Interviewer: What surface of the target does this antibody Fv cover?

Designer: A largely helical face of a bacterial DnaA N-terminal domain-containing protein, plus adjoining loop residues. Nothing here is measured in a lab: every structure and every effect comes from computational prediction.

Interviewer: The target sequence is: MNSEELWQAVLAQLQLSLSPASFTTWFKNTKISSLEKNTAIISVPNSFVKEWLEQKYTKTILKILHSLNEDIKEIRYEIKSVKKEEKSRETLLF

The starting binder, numbered sequentially along each chain, is: VH: EVQLQQSGTVLARPGASVKMSCEASGYNLYAFNIHWLKKRPGQGLEWIGTILLGFGSTSYNQRFKGKAKLTAVTSTSTAYMELSSLTNEDSAVYYCTRLRVYLGDEDDPDYWGQGTTLTVSS VL: DIQMTQTTSSLSASLGDRVTISCRASQDISDYLTWYQQKPDGTVKLLIYYADNLESGVPSRFSGSGSGTDYSLTISNLEQEDVANYFCQQALEYPLTFGGGTKLEIK

The two are predicted to dock like this:
């Protein structure tokens, strides 16, 4: 599985247990930005989402990722700005 | 391209059980939740529950626990719904769907099976 | 459970008309409202998500509005291809719940 497929699988599992509104709030515009040997780097849109996912979802996300790729032992978060020249209409929807 | 192909029309007697299928093609099995919906004449759709094909994980509407059982066979990319202890109230069209409920997923439209008609008659 | 109500079950209008279809939730759903079109052949298409966002590929004559508990789908410049059943769905919480639908016909 590539990083996009892995992240889609994580999101699909979270969709089963989270309300649709909660899922949209926390997981919109998230992705795996890189897979290192033992670490998945999760891109998040801002520091508020980063702190919330770190505190509430790290254990859950890691469990799902590890079930799909045994080499993944930890996750880390990075903030990825979308303030380029492109005006994101999806950002306006949140 | 994602397609959802449902099994054909079912005729059943009260008290019986039936199992209907939904074969999915053209997507990552681990990434899509398959929702099951019930449509009776003159009524809105009712959400029965959801299954994730690759994992077999399920979530049910409380009103359908004990009535519906969702399963999946990953090798054939097929979801199944079994309805038990049938009554006339179970006569409906049943849809399997991949609903797009979440914002920002502009590359993944919703997908609907064609429906399976169940008629329960004495 | 959140109940979704569409009080108008059928609606008849002429080509070129503007029609409005209403949907009411039993509690505030904070714009987590989706509109679907089901054509006579049974195919279903998402039209509007998050109350007023037009799905890609949907004609701009479709629009959504509303807030809180009261939401509307508006179809301007009605065309023959718009003959369908239109239903709403709340996307705030499980269980997912749907309106009863409004069948639109052309006179």

The starting binder is our current lead. How would you classify the effect on binding of glycine in place of heavy-chain Ser59?

Designer: Predicted unchanged. This CDR-H2 serine only grazes target Leu16, so glycine gives up little. Elsewhere, the heavy-chain Leu103 backbone gains a hydrogen bond to target Thr24.

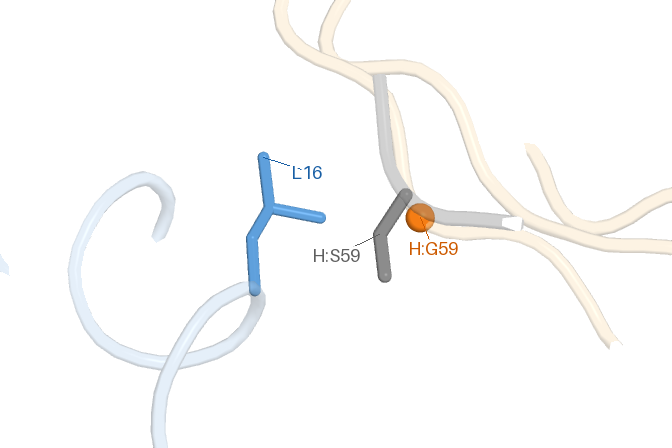
Glycine in place of heavy-chain Ser59 near target Leu16, with the old side chain gray, the new one orange and target residues blue. Each close-up shows one of several predicted models, with close polar atoms joined by dashes; the discussion ignores those that don't recur across predictions.

Interviewer: Is glycine in place of light-chain Asn53 worth synthesizing for tighter binding?

Designer: Probably not; predicted binding looks unchanged. CDR-L2 loses its contact with target Leu93, and the binder shifts, trading several CDR-H3 contacts for a backbone hydrogen bond between light-chain Ala91 and target Ala21.

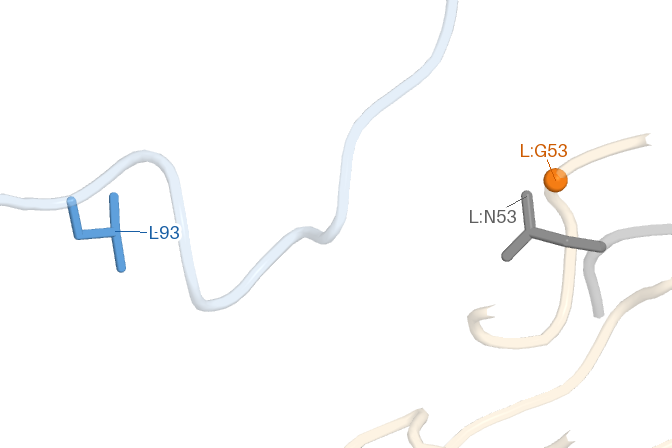
Glycine in place of light-chain Asn53, with target Leu93.

Interviewer: Does tyrosine in place of light-chain Ala91 make a stronger or weaker binder?

Designer: Neither, by prediction. The ring rests against target Pro20, which this CDR-L3 alanine only brushes. But the binder moves and heavy-chain Tyr102 leaves target Gln15 and Phe23, so gains and losses may cancel.

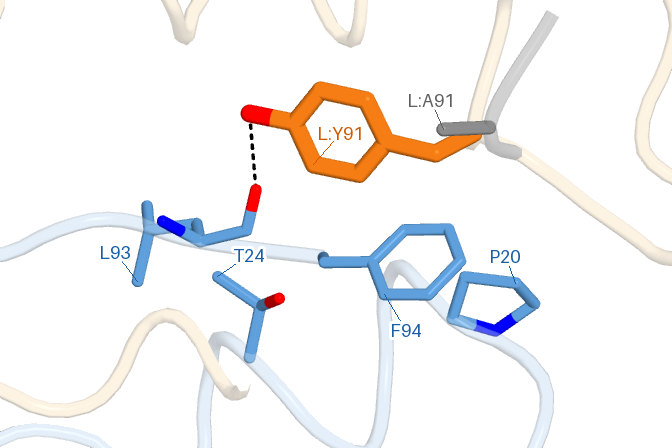
Tyrosine in place of light-chain Ala91, with target Pro20 and Thr24.

Interviewer: How would you classify a heavy-chain mutant with tyrosine in place of Phe32, lysine in place of Asn33 and arginine in place of Tyr102?

Designer: Predicted binding is greatly decreased, with no reliable docking. In the current lead, Phe32 skims target Ala12, Asn33 hydrogen-bonds to target Gln15 and the Ala12 backbone, and Tyr102 covers target Gln15, Pro20 and Phe23. Long, charged side chains may suit these partly nonpolar sites poorly, but no single replacement can be blamed.

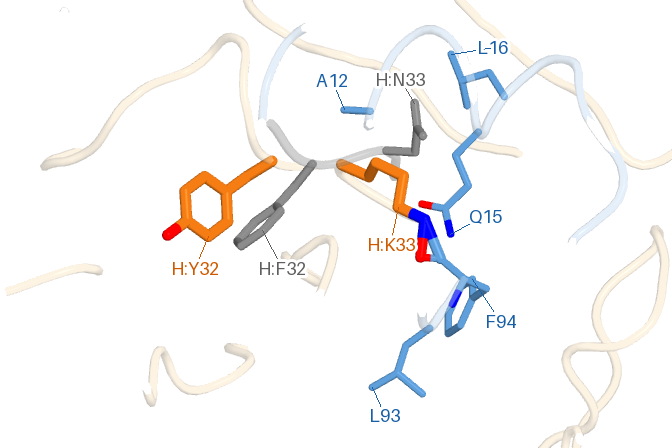
Tyrosine and lysine in place of heavy-chain Phe32 and Asn33, with target Ala12, Gln15 and Leu16.

Interviewer: Is it worth making isoleucine in place of heavy-chain Phe55, with tryptophan in place of light-chain Tyr49 and histidine in place of light-chain Tyr94?

Designer: Probably not; modelled binding stays level. Isoleucine keeps target Gln13 but loses Ala9 and Leu68. Tryptophan loses target Leu93, and histidine holds target Pro20 without tyrosine's hydrogen bond to the Gln15 backbone. The contacts don't explain why these losses are tolerated.

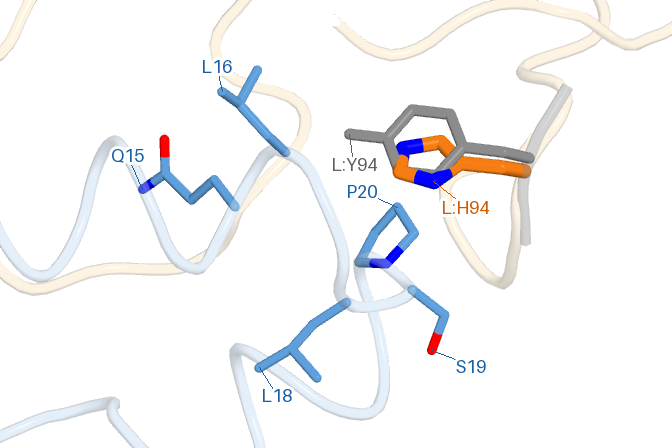
Histidine in place of light-chain Tyr94, with target Gln15, Ser19 and Pro20.

Interviewer: Stronger or weaker with arginine in place of heavy-chain Glu106?

Designer: A stronger binder, by prediction, and it becomes the current lead. Neither residue at this CDR-H3 position holds a steady target contact, though light-chain Tyr50 now meets target Phe94. The charge reversal might suit the acidic target, but no salt bridge supports that.

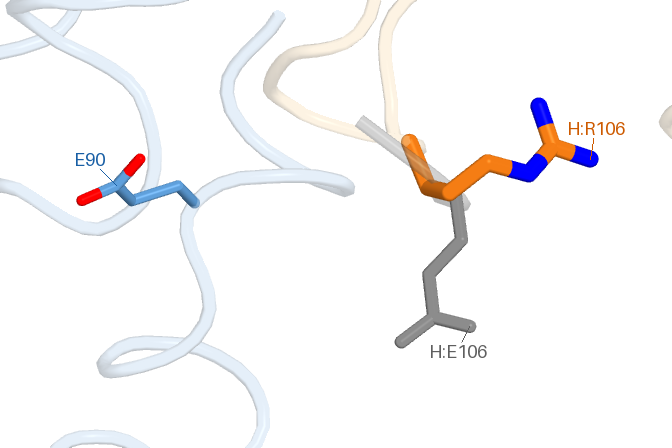
Arginine in place of heavy-chain Glu106, with target Glu90.

Interviewer: What is the effect of leucine in place of heavy-chain Asn33, asparagine in place of heavy-chain Leu52 and aspartate in place of light-chain Tyr32?

Designer: Predicted binding is unchanged. Leu33 lies against target Ala12, Gln15 and Leu16, where asparagine in the current lead just grazes Gln15. Asn52 swaps leucine's packing for a hydrogen bond to target Gln13, while Asp32 gives up target Ala21. The binder shifts, and the effects may offset one another.

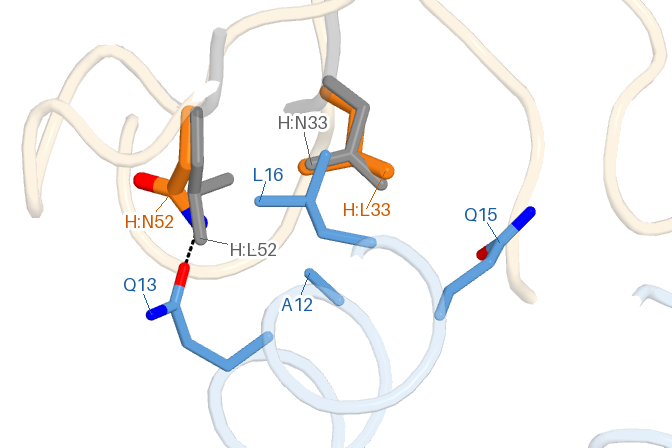
Leucine and asparagine in place of heavy-chain Asn33 and Leu52, with target Ala12, Gln13, Gln15 and Leu16.

Interviewer: Is tyrosine in place of heavy-chain Phe32 worth making alone?

Designer: No, it is predicted to bind worse. Phenylalanine has no steady target contact here, and tyrosine hardly reaches target Ala12. Yet the binder shifts, separating heavy-chain Val101 from target Pro20 and heavy-chain Tyr102 from target Gln15. The added hydroxyl may disturb how CDR-H1 sits.

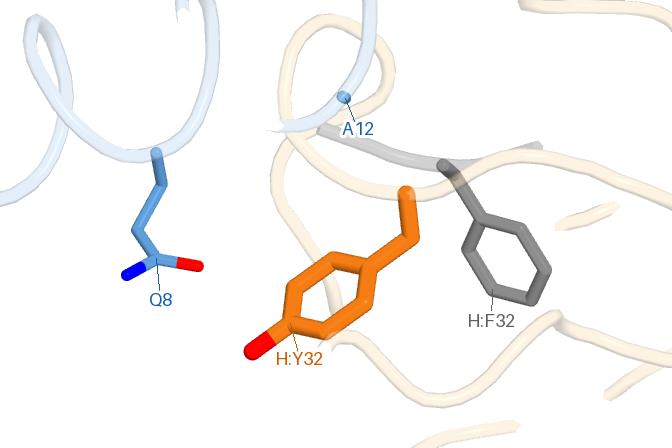
Tyrosine in place of heavy-chain Phe32, with target Gln8 and Ala12.

Interviewer: Stronger or weaker with arginine in place of light-chain Glu93?

Designer: Weaker, in the prediction. Both side chains only skim target Ser19 and Pro20, so the contacts offer no explanation. Adding positive charge is evidently no general recipe.

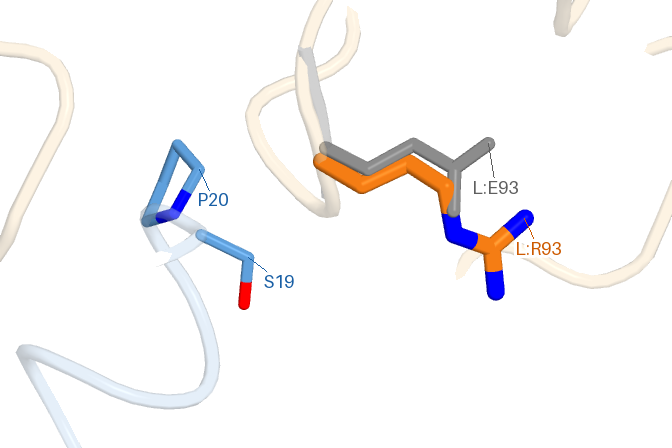
Arginine in place of light-chain Glu93, with target Ser19 and Pro20.

Interviewer: How would you classify serine in place of heavy-chain Thr58, phenylalanine in place of heavy-chain Tyr102 and glycine in place of light-chain Leu92?

Designer: Computed binding is unchanged. Position 58 grazes target Leu16 either way. Phe102 keeps the ring against target Gln15, Pro20 and Phe23 but loses the hydrogen bond to the Gln15 backbone, suggesting the ring matters more than the hydroxyl. Gly92 loses a backbone hydrogen bond to target Ala21, while light-chain Ala91 settles against target Pro20.

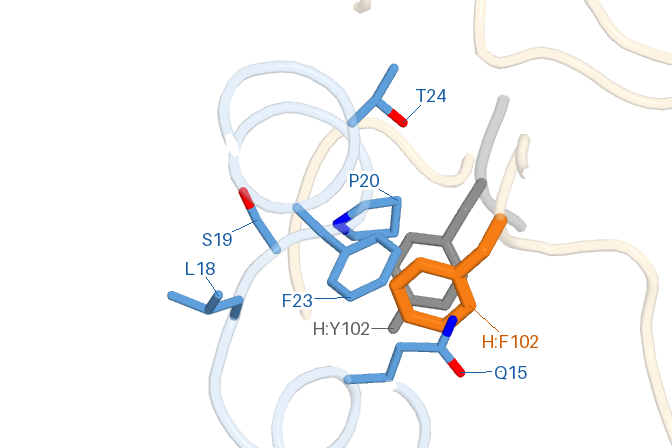
Phenylalanine in place of heavy-chain Tyr102, with target Gln15, Pro20 and Phe23.

Interviewer: Is asparagine in place of heavy-chain Leu52 worth making alone?

Designer: Yes, likely; predicted binding improves, and this mutant becomes the current lead. Leucine presses on target Ala12, Gln13 and Leu16, whereas asparagine only brushes the first two. The binder repositions: heavy-chain Asn33 now packs against target Ala12 and Leu16, and heavy-chain Asn28 hydrogen-bonds to target Glu5, although CDR-H3 loses some contacts. Less branched bulk in CDR-H2 may let CDR-H1 sit closer to the helix.

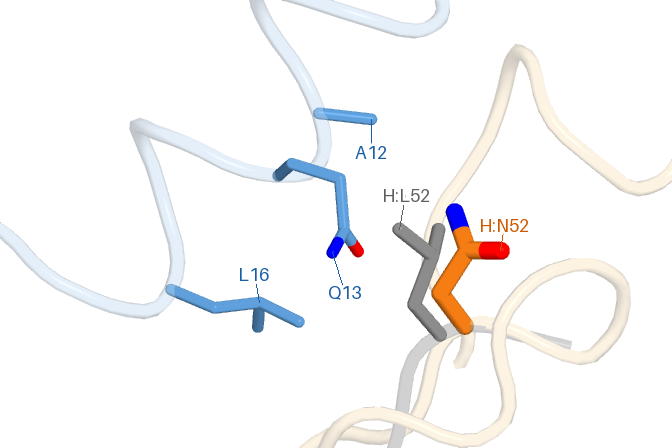
Asparagine in place of heavy-chain Leu52, with target Ala12, Gln13 and Leu16.

Interviewer: Stronger or weaker with leucine in place of heavy-chain Tyr30, proline in place of heavy-chain Ala31 and serine in place of light-chain Glu93?

Designer: Predicted weaker. Tyr30 spans target Met1 and Leu68, while leucine scarcely reaches Met1. Proline loses alanine's contact with target Gln8, and position 93 just skims target Pro20 either way. The binder shifts and loses the hydrogen bond to target Glu5. A disturbed CDR-H1 is plausible, though the replacements can't be separated.

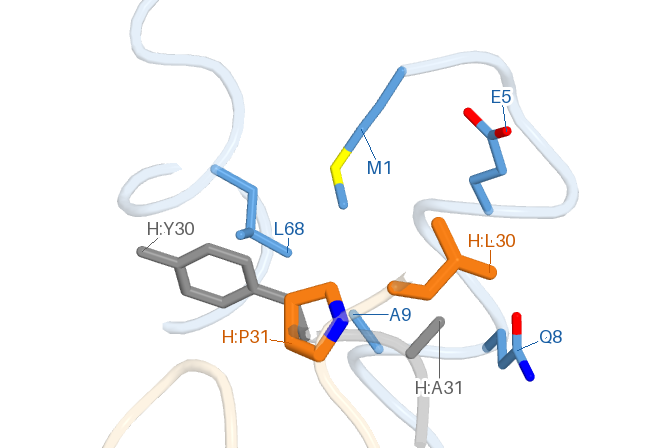
Leucine and proline in place of heavy-chain Tyr30 and Ala31, with target Met1, Gln8 and Leu68.

Interviewer: What is the effect of leucine in place of light-chain Ala91?

Designer: Predicted binding is unchanged. Alanine has no steady target contact in the current lead, and leucine only brushes target Pro20 and Ala21, perhaps too lightly to matter.

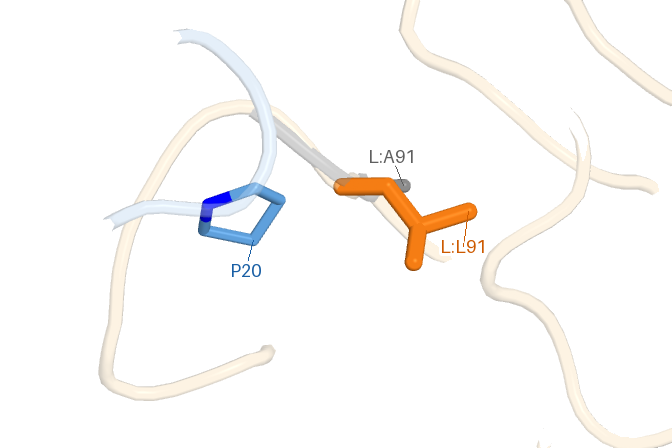
Leucine in place of light-chain Ala91, with target Pro20 and the old binder laid onto the new pose.

Interviewer: Is it worth making arginine in place of heavy-chain Phe55, isoleucine in place of heavy-chain Val101 and methionine in place of light-chain Tyr32?

Designer: No, predicted binding is far worse, and no dependable complex emerges. Of the original residues, only Phe55 has steady contacts, with target Ala9, Gln13 and Leu68. Isoleucine is tolerated there in an earlier mutant, so charge on this largely nonpolar patch is a suspect, though unproven.

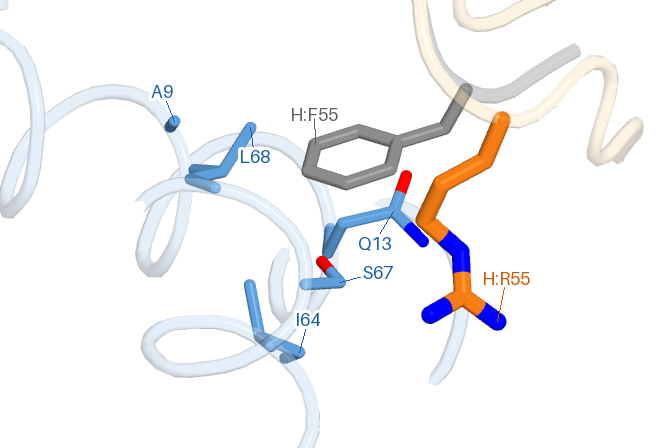
Arginine in place of heavy-chain Phe55, laid onto the earlier design's pose, with target Ala9, Gln13 and Leu68.

Interviewer: Stronger or weaker with tryptophan in place of heavy-chain Asp107?

Designer: Neither; it is predicted to bind equivalently. Aspartate just grazes target Gln15, while the large ring spreads over target Gln15, Ser19, Pro20 and Phe23. The extra contact brings no computed gain, and the structure doesn't show why.

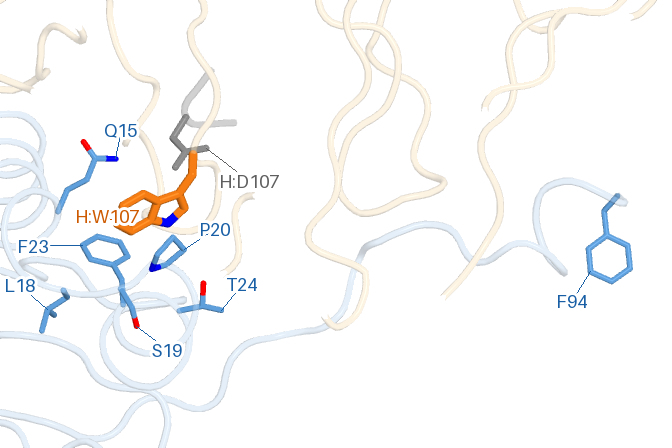
Tryptophan in place of heavy-chain Asp107, with target Gln15, Ser19, Pro20 and Phe23.

Interviewer: How would you classify glutamate in place of heavy-chain Arg106, glycine in place of heavy-chain Asp107 and leucine in place of light-chain Ala91?

Designer: Predicted binding is increased, making this the current lead. Neither Glu106 nor Gly107 contacts the target steadily. Leu91, unlike alanine, packs against target Pro20 and forms a backbone hydrogen bond with Ala21. Light-chain Tyr32 gains target Thr24, while heavy-chain Asn33 loses its hydrogen bond to target Gln15. Leucine alone makes no difference, so the CDR-H3 replacements may help it settle. Position 106 is back to its starting residue, so arginine isn't essential.

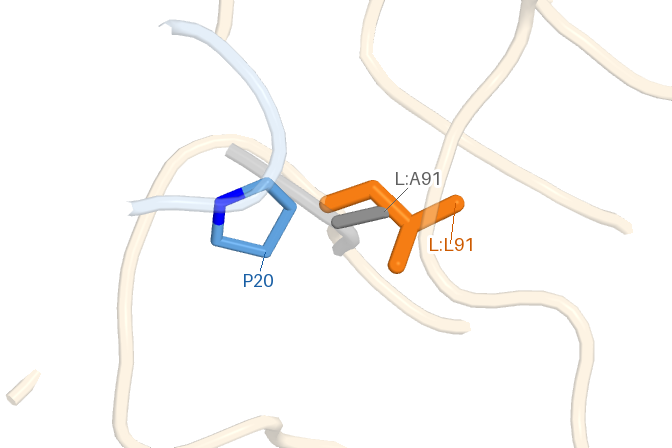
Leucine in place of light-chain Ala91, with target Pro20 and the old binder laid onto the new pose.

Interviewer: Is isoleucine in place of heavy-chain Thr58 worth making?

Designer: Probably not; expected binding is unchanged. Both residues merely skim target Leu16, so the extra nonpolar surface likely has little to bury against.

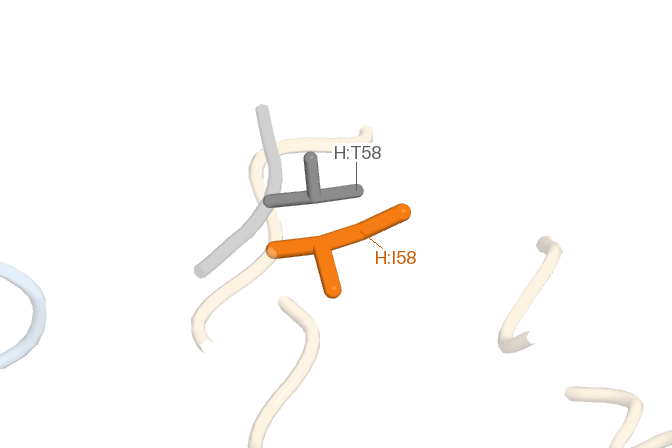
Isoleucine in place of heavy-chain Thr58, with no target residue close enough to be drawn.

Interviewer: Stronger or weaker with isoleucine in place of heavy-chain Tyr30, phenylalanine in place of heavy-chain Asn33 and glutamate in place of light-chain Tyr32?

Designer: Far weaker, by prediction, with no trustworthy binding arrangement. The replacements remove Tyr30 from target Met1 and Leu68, Asn33 from target Ala12 and Leu16, and Tyr32 from target Ala21 and Thr24. Phenylalanine may crowd a site that earlier accepts leucine, but any of them could contribute.

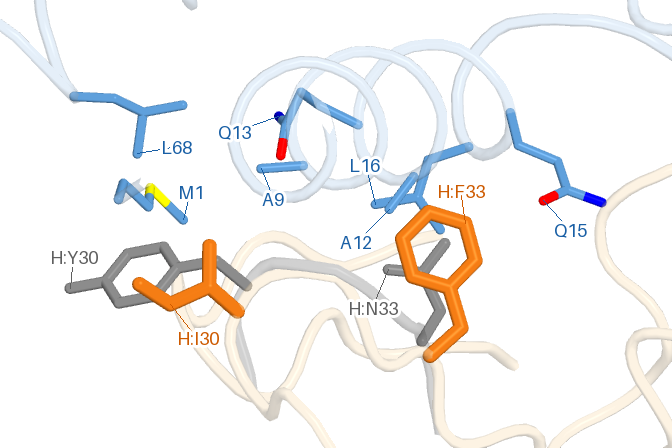
Isoleucine and phenylalanine in place of heavy-chain Tyr30 and Asn33, with target Met1, Ala12, Leu16 and Leu68.

Interviewer: Which design is best overall?

Designer: The current lead, which carries heavy-chain Asn52 and Gly107 and light-chain Leu91. It has a confidently modelled interface and is predicted to bind far better than the start.

Its sequence is: VH: EVQLQQSGTVLARPGASVKMSCEASGYNLYAFNIHWLKKRPGQGLEWIGTINLGFGSTSYNQRFKGKAKLTAVTSTSTAYMELSSLTNEDSAVYYCTRLRVYLGDEGDPDYWGQGTTLTVSS VL: DIQMTQTTSSLSASLGDRVTISCRASQDISDYLTWYQQKPDGTVKLLIYYADNLESGVPSRFSGSGSGTDYSLTISNLEQEDVANYFCQQLLEYPLTFGGGTKLEIK

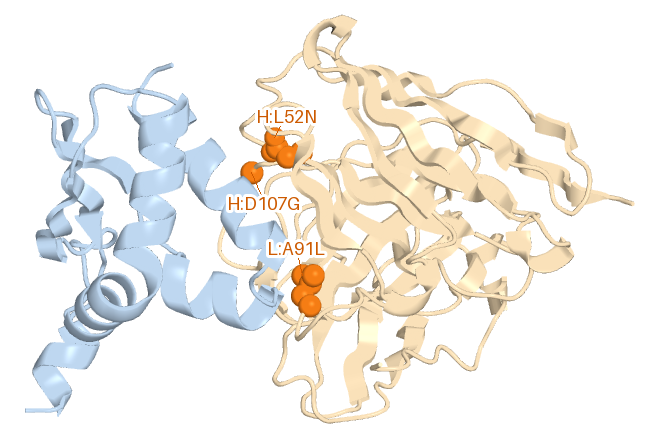
The whole final complex, with the target pale blue, the binder pale orange and side chains that differ from the start as orange spheres.

Interviewer: What does this target want from a binder?

Designer: The predictions favor nonpolar cover at the edges and compact polar residues along the helix. Heavy-chain Tyr30 and Phe55 flank target Leu68, heavy-chain Asn33 hydrogen-bonds to the target Ala12 backbone, and heavy-chain Asn28 and Ser57 hydrogen-bond to target Glu5 and Gln13. Asparagine is preferred over leucine at heavy-chain 52.

Around target Pro20 to Thr24, they favor rings at heavy-chain 102 and light-chain 32 and 94, plus backbone hydrogen bonds from light-chain 91 and 92 to target Ala21. Light-chain Leu91 helps only as part of a combination that includes heavy-chain Gly107.

They disfavor tyrosine at heavy-chain 32 and arginine at light-chain 93. Less certainly, since the evidence comes from combined replacements, avoid positive charge at heavy-chain 33, 55 and 102, a ring at heavy-chain 33, and losing the ring at heavy-chain 30. Added contact alone does not ensure a predicted gain.